# Designing a minibinder for a Vibrio breoganii EVE domain-containing protein

The target is an EVE domain-containing protein from Vibrio breoganii.

Target sequence: MPQFIDYVVNTNNFHRPQDEIDMVENKMFGAFCENSRKIDRINGGDTVFLYKKGKGIIAYGQATGIVEVKDRIRPENEELVVNGSHYQKFSKFTQLSNPLTPSQIKQVLGRYVAFNQTIFRLRSNEGEKIISFLEQGN

Starting binder: SDDDREFEAWLNEEIRETQRLLRRLARQLARTQGGSPKTRKRRNQILAASAYLFSQLQGLRQERREVRAEIRARRAQ

The two are predicted to dock like this:
């Protein structure tokens, strides 16, 4: 039985596009401000899919489980939020050439997933289904 | 299955956390009075954050309805 959990993490591209750029370029995933500590729930070896709102899954990999914490400047008003950024690096990282769209994800999983969440837990075996679909060149 | 029950438990906790954040924002909004530019900016931030969290809450509740329906259907088999 799998001991790991599969997550979808939003790249925050709707609020701050640079956050997505940083995640992809530095092979990391993160959350900010009121949502920052949700990153701490993800254990090493868990699978994480990066989701770009409006496009779909753009990358995925396995979490290191090592949380890095930094101060955040809130983009809306330049307020300092002490320890307002939490990140983890991926231990393995795959970037997709084309986003896996919400329509394709629904087709692969047979259900809708709420992609408006900062972090969303997938059901058992769902991460494996997505990865298998992608590995088949689809 | 045990996976469906664990998933529902996760949803319940996320819903509770989202509701707590919304209540906190409602209290902050009630305490933010006046028409100064600084006060208007802060009120707009609170309203925007509330709208975002409410949208998340709606999505979580939909997911919970669906998993509960699946659990009920499985018990009826």
């Amino acid at each position: 039985m799998p001991q790991f959990i599969d997550y979808v993490v939003n790249t925050n591209n709707f609020h701050r596009p640079q956050d997505e750029i940083d995640m992809v370029e530095n092979k990391m995933f993160g959350a900010f401000c009121e949502n920052s500590r949700k990153i701490d729930r993800i254990n090493g070896g868990d699978t994480v899919f990066l989701y770009k709102k409006g496009k779909g899954i753009i990358a995925y990999g396995q979490a290191t489980g090592i949380v890095e914490v930094k101060d955040r400047i809130r983009p809306e008003n330049e307020e300092l939020v002490v320890n307002g950024s939490h990140y983890q690096k991926f231990s393995k990282f795959t970037q997709l050439s084309n986003p896996l769209t919400p329509s394709q994800i629904k087709q692969v999983l047979g259900r809708y997933v709420a992609f408006n969440q900062t972090i969303f837990r997938l059901r058992s075996n769902e991460g494996e289904k997505i990865i298998s679909f992608l590995e088949q060149g689809n | 299955s045990d996976d469906d029950r664990e998933f529902e438990a996760w949803l319940n906790e996320e819903i509770r956390e989202t509701q707590r954040l919304l209540r906190r924002l409602a209290r902050q909004l009630a305490r933010t009075q006046g028409g100064s530019p600084k006060t208007r900016k802060r009120r707009n931030q609170i309203l925007a954050a509330s709208a975002y969290l409410f949208s998340q809450l709606q999505g979580l509740r939909q997911e919970r309805r669906e998993v509960r329906a699946e659990i009920r259907a499985r018990r009826a088999q």

Every structure and binding outcome here is computed rather than measured.

## 1. F7S + Y52R

On the binder's first helix, F7 packs against the target's F120 and R123; on its second, Y52 hydrogen-bonds to the target's T118. The variant is predicted to bind worse than the starting design and has no reliable pose. Losing either aromatic ring could be responsible.

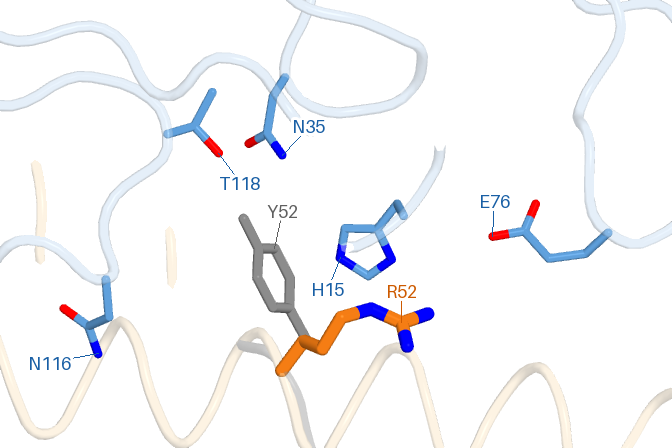
Y52R near the target's N116 and T118, overlaid on the earlier pose, with the old side chain gray, the new one orange and target residues blue. Here and below, any dashes link polar atoms that lie close in one sampled model; the text counts only contacts that most of the models share.

## 2. F7M + E14K

The binder's F7 changes again, along with E14, which forms salt bridges to the target's helical K38 and R41. Predicted binding is worse, with no dependable placement. Lysine would face two positive charges, a plausible penalty, though F7M may also contribute.

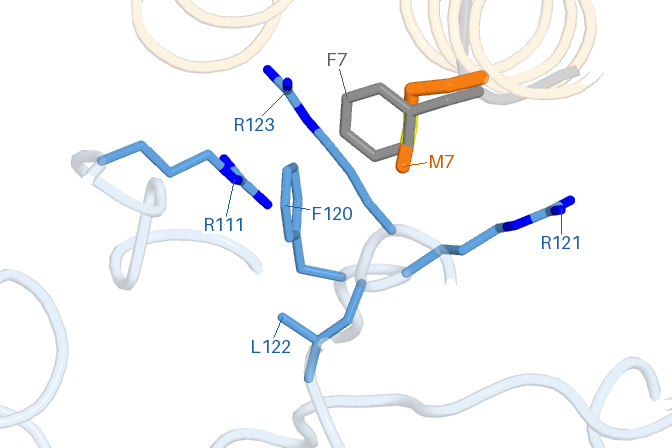
F7M near the target's F120 and R123, overlaid on the earlier pose.

## 3. V67T

V67, on the binder's second helix, only grazes the target's R123. This change is predicted to be strongly advantageous, and the variant becomes the running best.

Threonine likewise just brushes R123. Elsewhere, binder D3 gains a hydrogen bond to the target's S124 backbone and binder R42 pairs with target E79, although R42 also nears the positive R74 and some contacts with N116 and Q117 disappear. A hydroxyl may suit this charged neighborhood, but the contacts do not explain so large a gain.

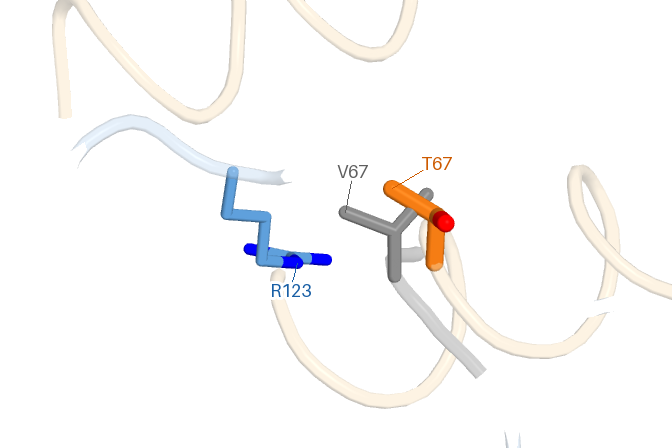
V67T beside the target's R123.

## 4. L21Y

The first helix's L21 has only a glancing contact with target E34. Against the running best, the variant is predicted to bind much worse. No trustworthy pose emerges; perhaps tyrosine is too bulky here.

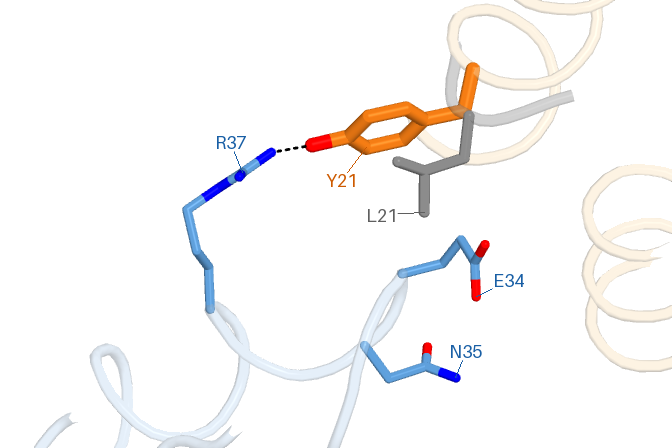
L21Y near the target's E34, N35 and R37.

## 5. L60K + E70A

On the second helix, L60 rests against target Q117 and E70 forms a salt bridge with target R123. Together the changes are predicted to be severely damaging.

Lysine still reaches Q117, but alanine makes no lasting contact, and binder E6 loses its bridge to target R121. New hydrogen bonds to N116 do not compensate. Removing an acid and adding a base probably suits this arginine-rich surface poorly.

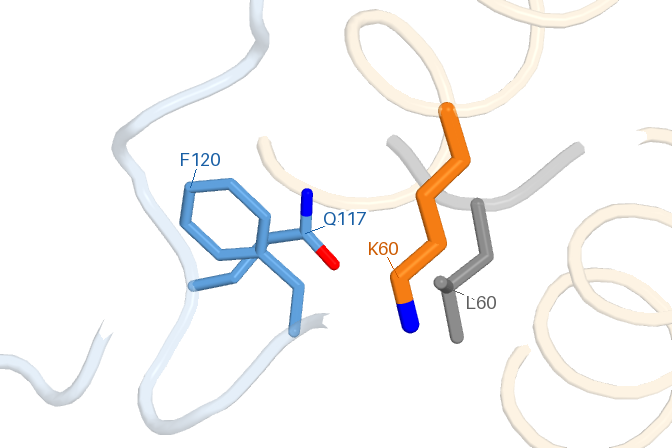
L60K near the target's Q117 and F120.

## 6. D3L + E17D

Near the binder's N-terminus, D3 hydrogen-bonds to the target's S124 backbone, while E17 lightly touches target R41. The variant is predicted to bind far worse, and its placement is uncertain. Leucine's side chain cannot hydrogen-bond and aspartate shortens the reach at position 17; either could matter.

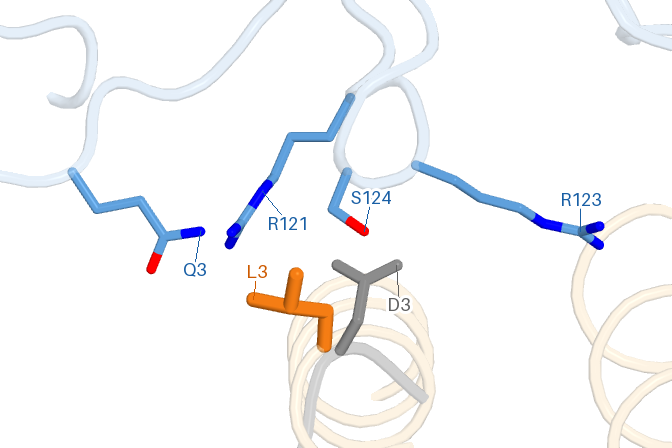
D3L near the target's R121, R123 and S124.

## 7. K41Q + E63M

In the second helix, K41 lies against target N77, while E63 bridges to target R111 and packs against A114 and F120. This pair is predicted to bind better and is carried forward.

Glutamine keeps the N77 contact. Methionine gives up the salt bridge and settles against the target loop at Y112 and A114, while binder S55 and Q56 regain hydrogen bonds to N116. Nonpolar packing may suit that loop, though removing the lysine's charge could also help.

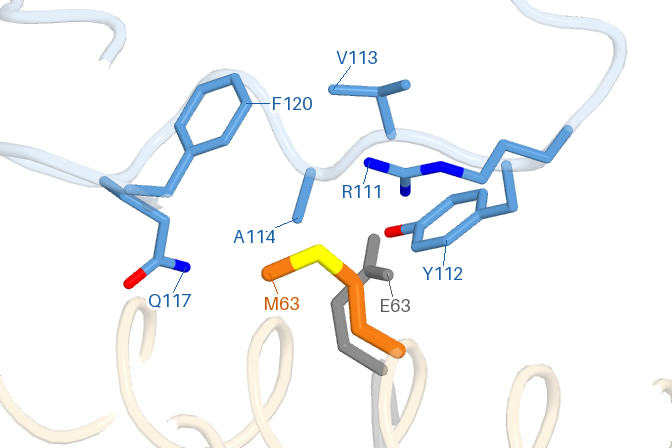
E63M near the target's R111, Y112 and A114.

## 8. E14D + L25I + M63L

Binder E14 pairs with target K38 and R41, L25 skims target E34, and M63 lies against target Y112 and A114. Although conservative, these changes are predicted to be highly damaging, leaving no credible pose. Shorter reach at 14, or branching at 25 or 63, might spoil the fit.

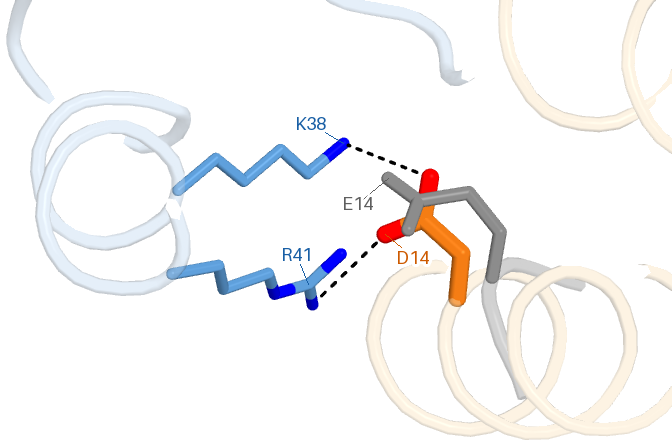
E14D near the target's K38 and R41.

## 9. E6L + E17D + E70R

Binder E6 and E70 form salt bridges with target R121 and R123, respectively, and E17 grazes target R41. The variant is predicted to bind much worse and cannot be placed reliably. Deleting two bridging acids while setting an arginine opposite R123 is a likely cause.

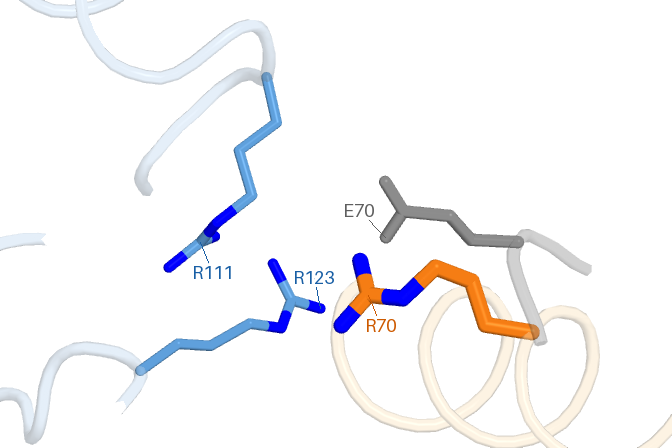
E70R near the target's R111 and R123.

## 10. D3E + Q41M + E70M

Binder D3 and E70 both pair with target R123, D3 also hydrogen-bonds to S124, and Q41 touches target N77. Predicted binding is far worse. None of the replacements holds a persistent contact. Weakened charge pairing around R123 may be to blame, even though position 3 stays acidic.

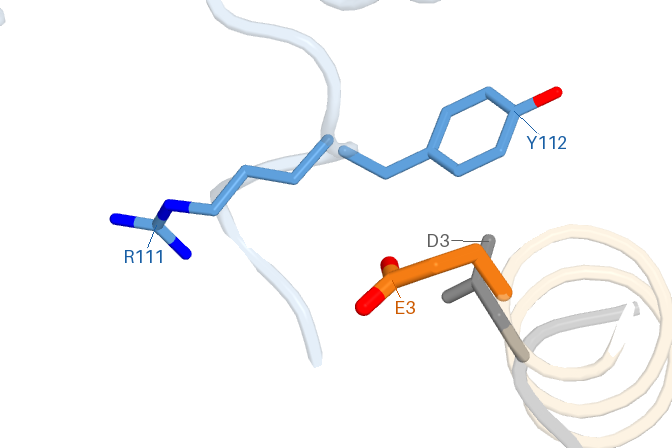
D3E with the target's R111 and Y112, the old binder overlaid on the new pose.

## 11. D4F

D4, early in the first helix, forms another salt bridge with target R123. Replacing it is predicted to be very damaging, and no convincing pose remains. Because this change stands alone, it suggests that the aspartate itself matters.

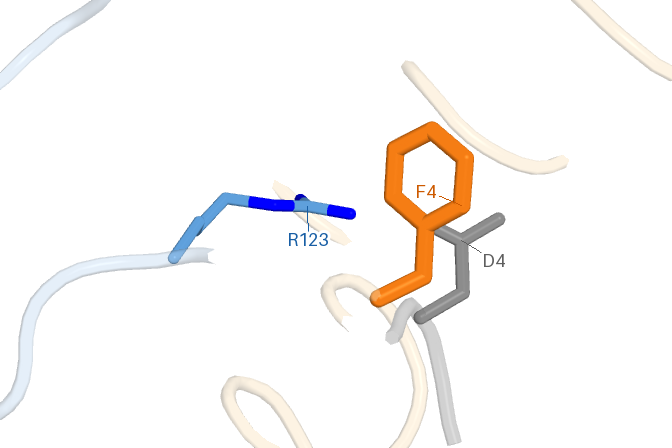
D4F near the target's R123, overlaid on the earlier pose.

## 12. E6V + Q56V + L60M

Binder E6 pairs with target R121, Q56 hydrogen-bonds to the target's N116–T118 loop, and L60 leans on target Q117. The combination is predicted to bind far worse.

The binder shifts: V56 meets the target's K53, while V6 and M60 merely brush the target's A114 and G54. Valine's side chain offers neither charge nor hydrogen bonds, so the original position probably loses two anchors.

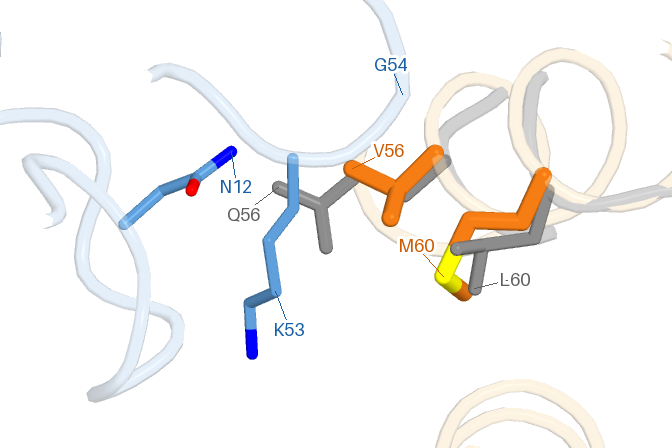
Q56V + L60M near the target's K53 and G54, the old binder overlaid on the new pose.

## 13. F7L + E14Q

Binder F7 now lies along target R121, L122 and R123, and E14 still bridges to K38 and R41. The variant is predicted to bind much worse, with its pose unresolved. Leucine lacks a flat ring and glutamine lacks a charge, but their effects cannot be separated.

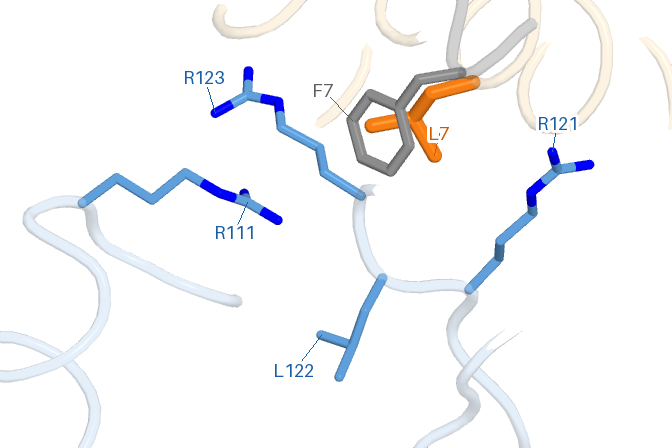
F7L near the target's R121, L122 and R123.

## 14. D4L

Leucine replaces binder D4, a salt-bridge partner of target R123. The change is predicted to be severely damaging. The binder adopts a different pose, with L4 against target Y112. Alongside D4F, this suggests that the acid helps position the first helix.

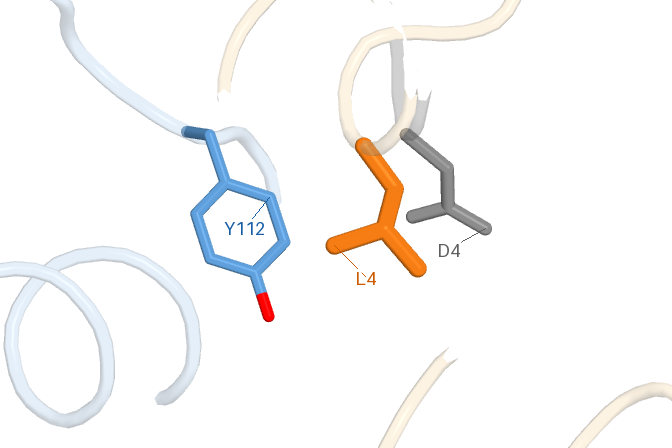
D4L beside the target's Y112, the old binder overlaid on the new pose.

## 15. L53K + Q62M + E66Q

On the second helix, L53 rests against target E34. Q62 and E66 both touch target Y112, and Q62 also hydrogen-bonds to it. The variant is predicted to bind better, making it the running best.

Binder K53 forms a salt bridge with E34, M62 stays against Y112, and Q66 packs against R111 and Y112 while hydrogen-bonding to the Y112 backbone. Binder E17 also pairs with target K38, although contacts with the target's N77 and E79 disappear. Matching E34's charge and covering Y112 both plausibly help, but no single change can take the credit.

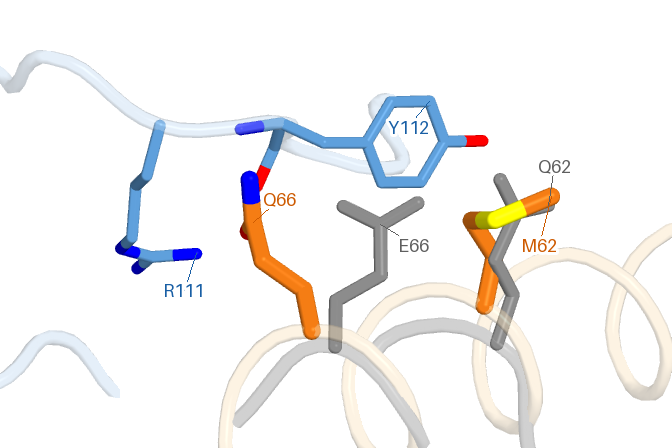
Q62M + E66Q beside the target's R111 and Y112.

## 16. F7D + Y52H

Binder F7 packs along target R121–R123, while Y52 now only skims target H15 and N116. This variant is predicted to bind worse and is set aside.

D7 forms a salt bridge with R123, and H52 reaches the target's N13 and F14. However, binder D3, D4 and K53 lose their salt bridges. The new aspartate may simply compete with its neighbors for R123 while sacrificing the ring's packing.

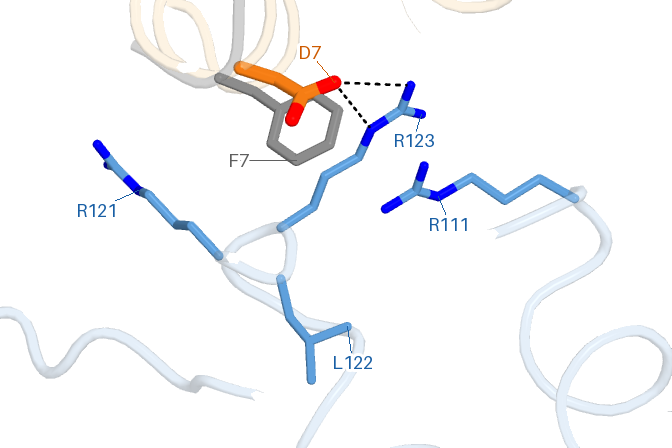
F7D near the target's R121, L122 and R123.

## What the predictions favor

The best design overall is variant 15, carrying K41Q + L53K + Q62M + E63M + E66Q + V67T. It is predicted to bind far better than the start, with a confidently modelled interface.

Final binder: SDDDREFEAWLNEEIRETQRLLRRLARQLARTQGGSPKTRQRRNQILAASAYKFSQLQGLRMMRRQTRAEIRARRAQ

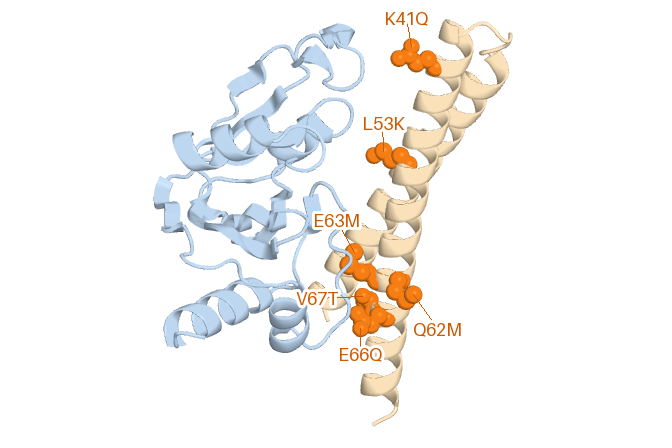
The final complex, with the target pale blue, the binder pale orange and side chains that differ from the start as orange spheres.

On the first helix, the predictions favor acids facing the target's bases: D3 and D4 at R123, E6 at R121, E14 at K38 and R41, and E17 at K38. The aromatic F7 and the untested W10 cover the target's F120–R123 stretch.

On the second helix, they favor lysine at 53 opposite target E34, polar S55 and Q56 at the target's N116 and Q117, and L60 against Q117. Methionines at 62 and 63 and glutamine at 66 cover the target's R111–A114 loop. Threonine at 67 gives the only gain traceable to one change, despite its minimal contact.

The clearest things to avoid are hydrophobic residues at position 4 and tyrosine at 21. Every variant replacing D3, E6, F7, E14, E17, L60 or E70 is also predicted to bind worse, even with similar side chains, though those changes always came with others.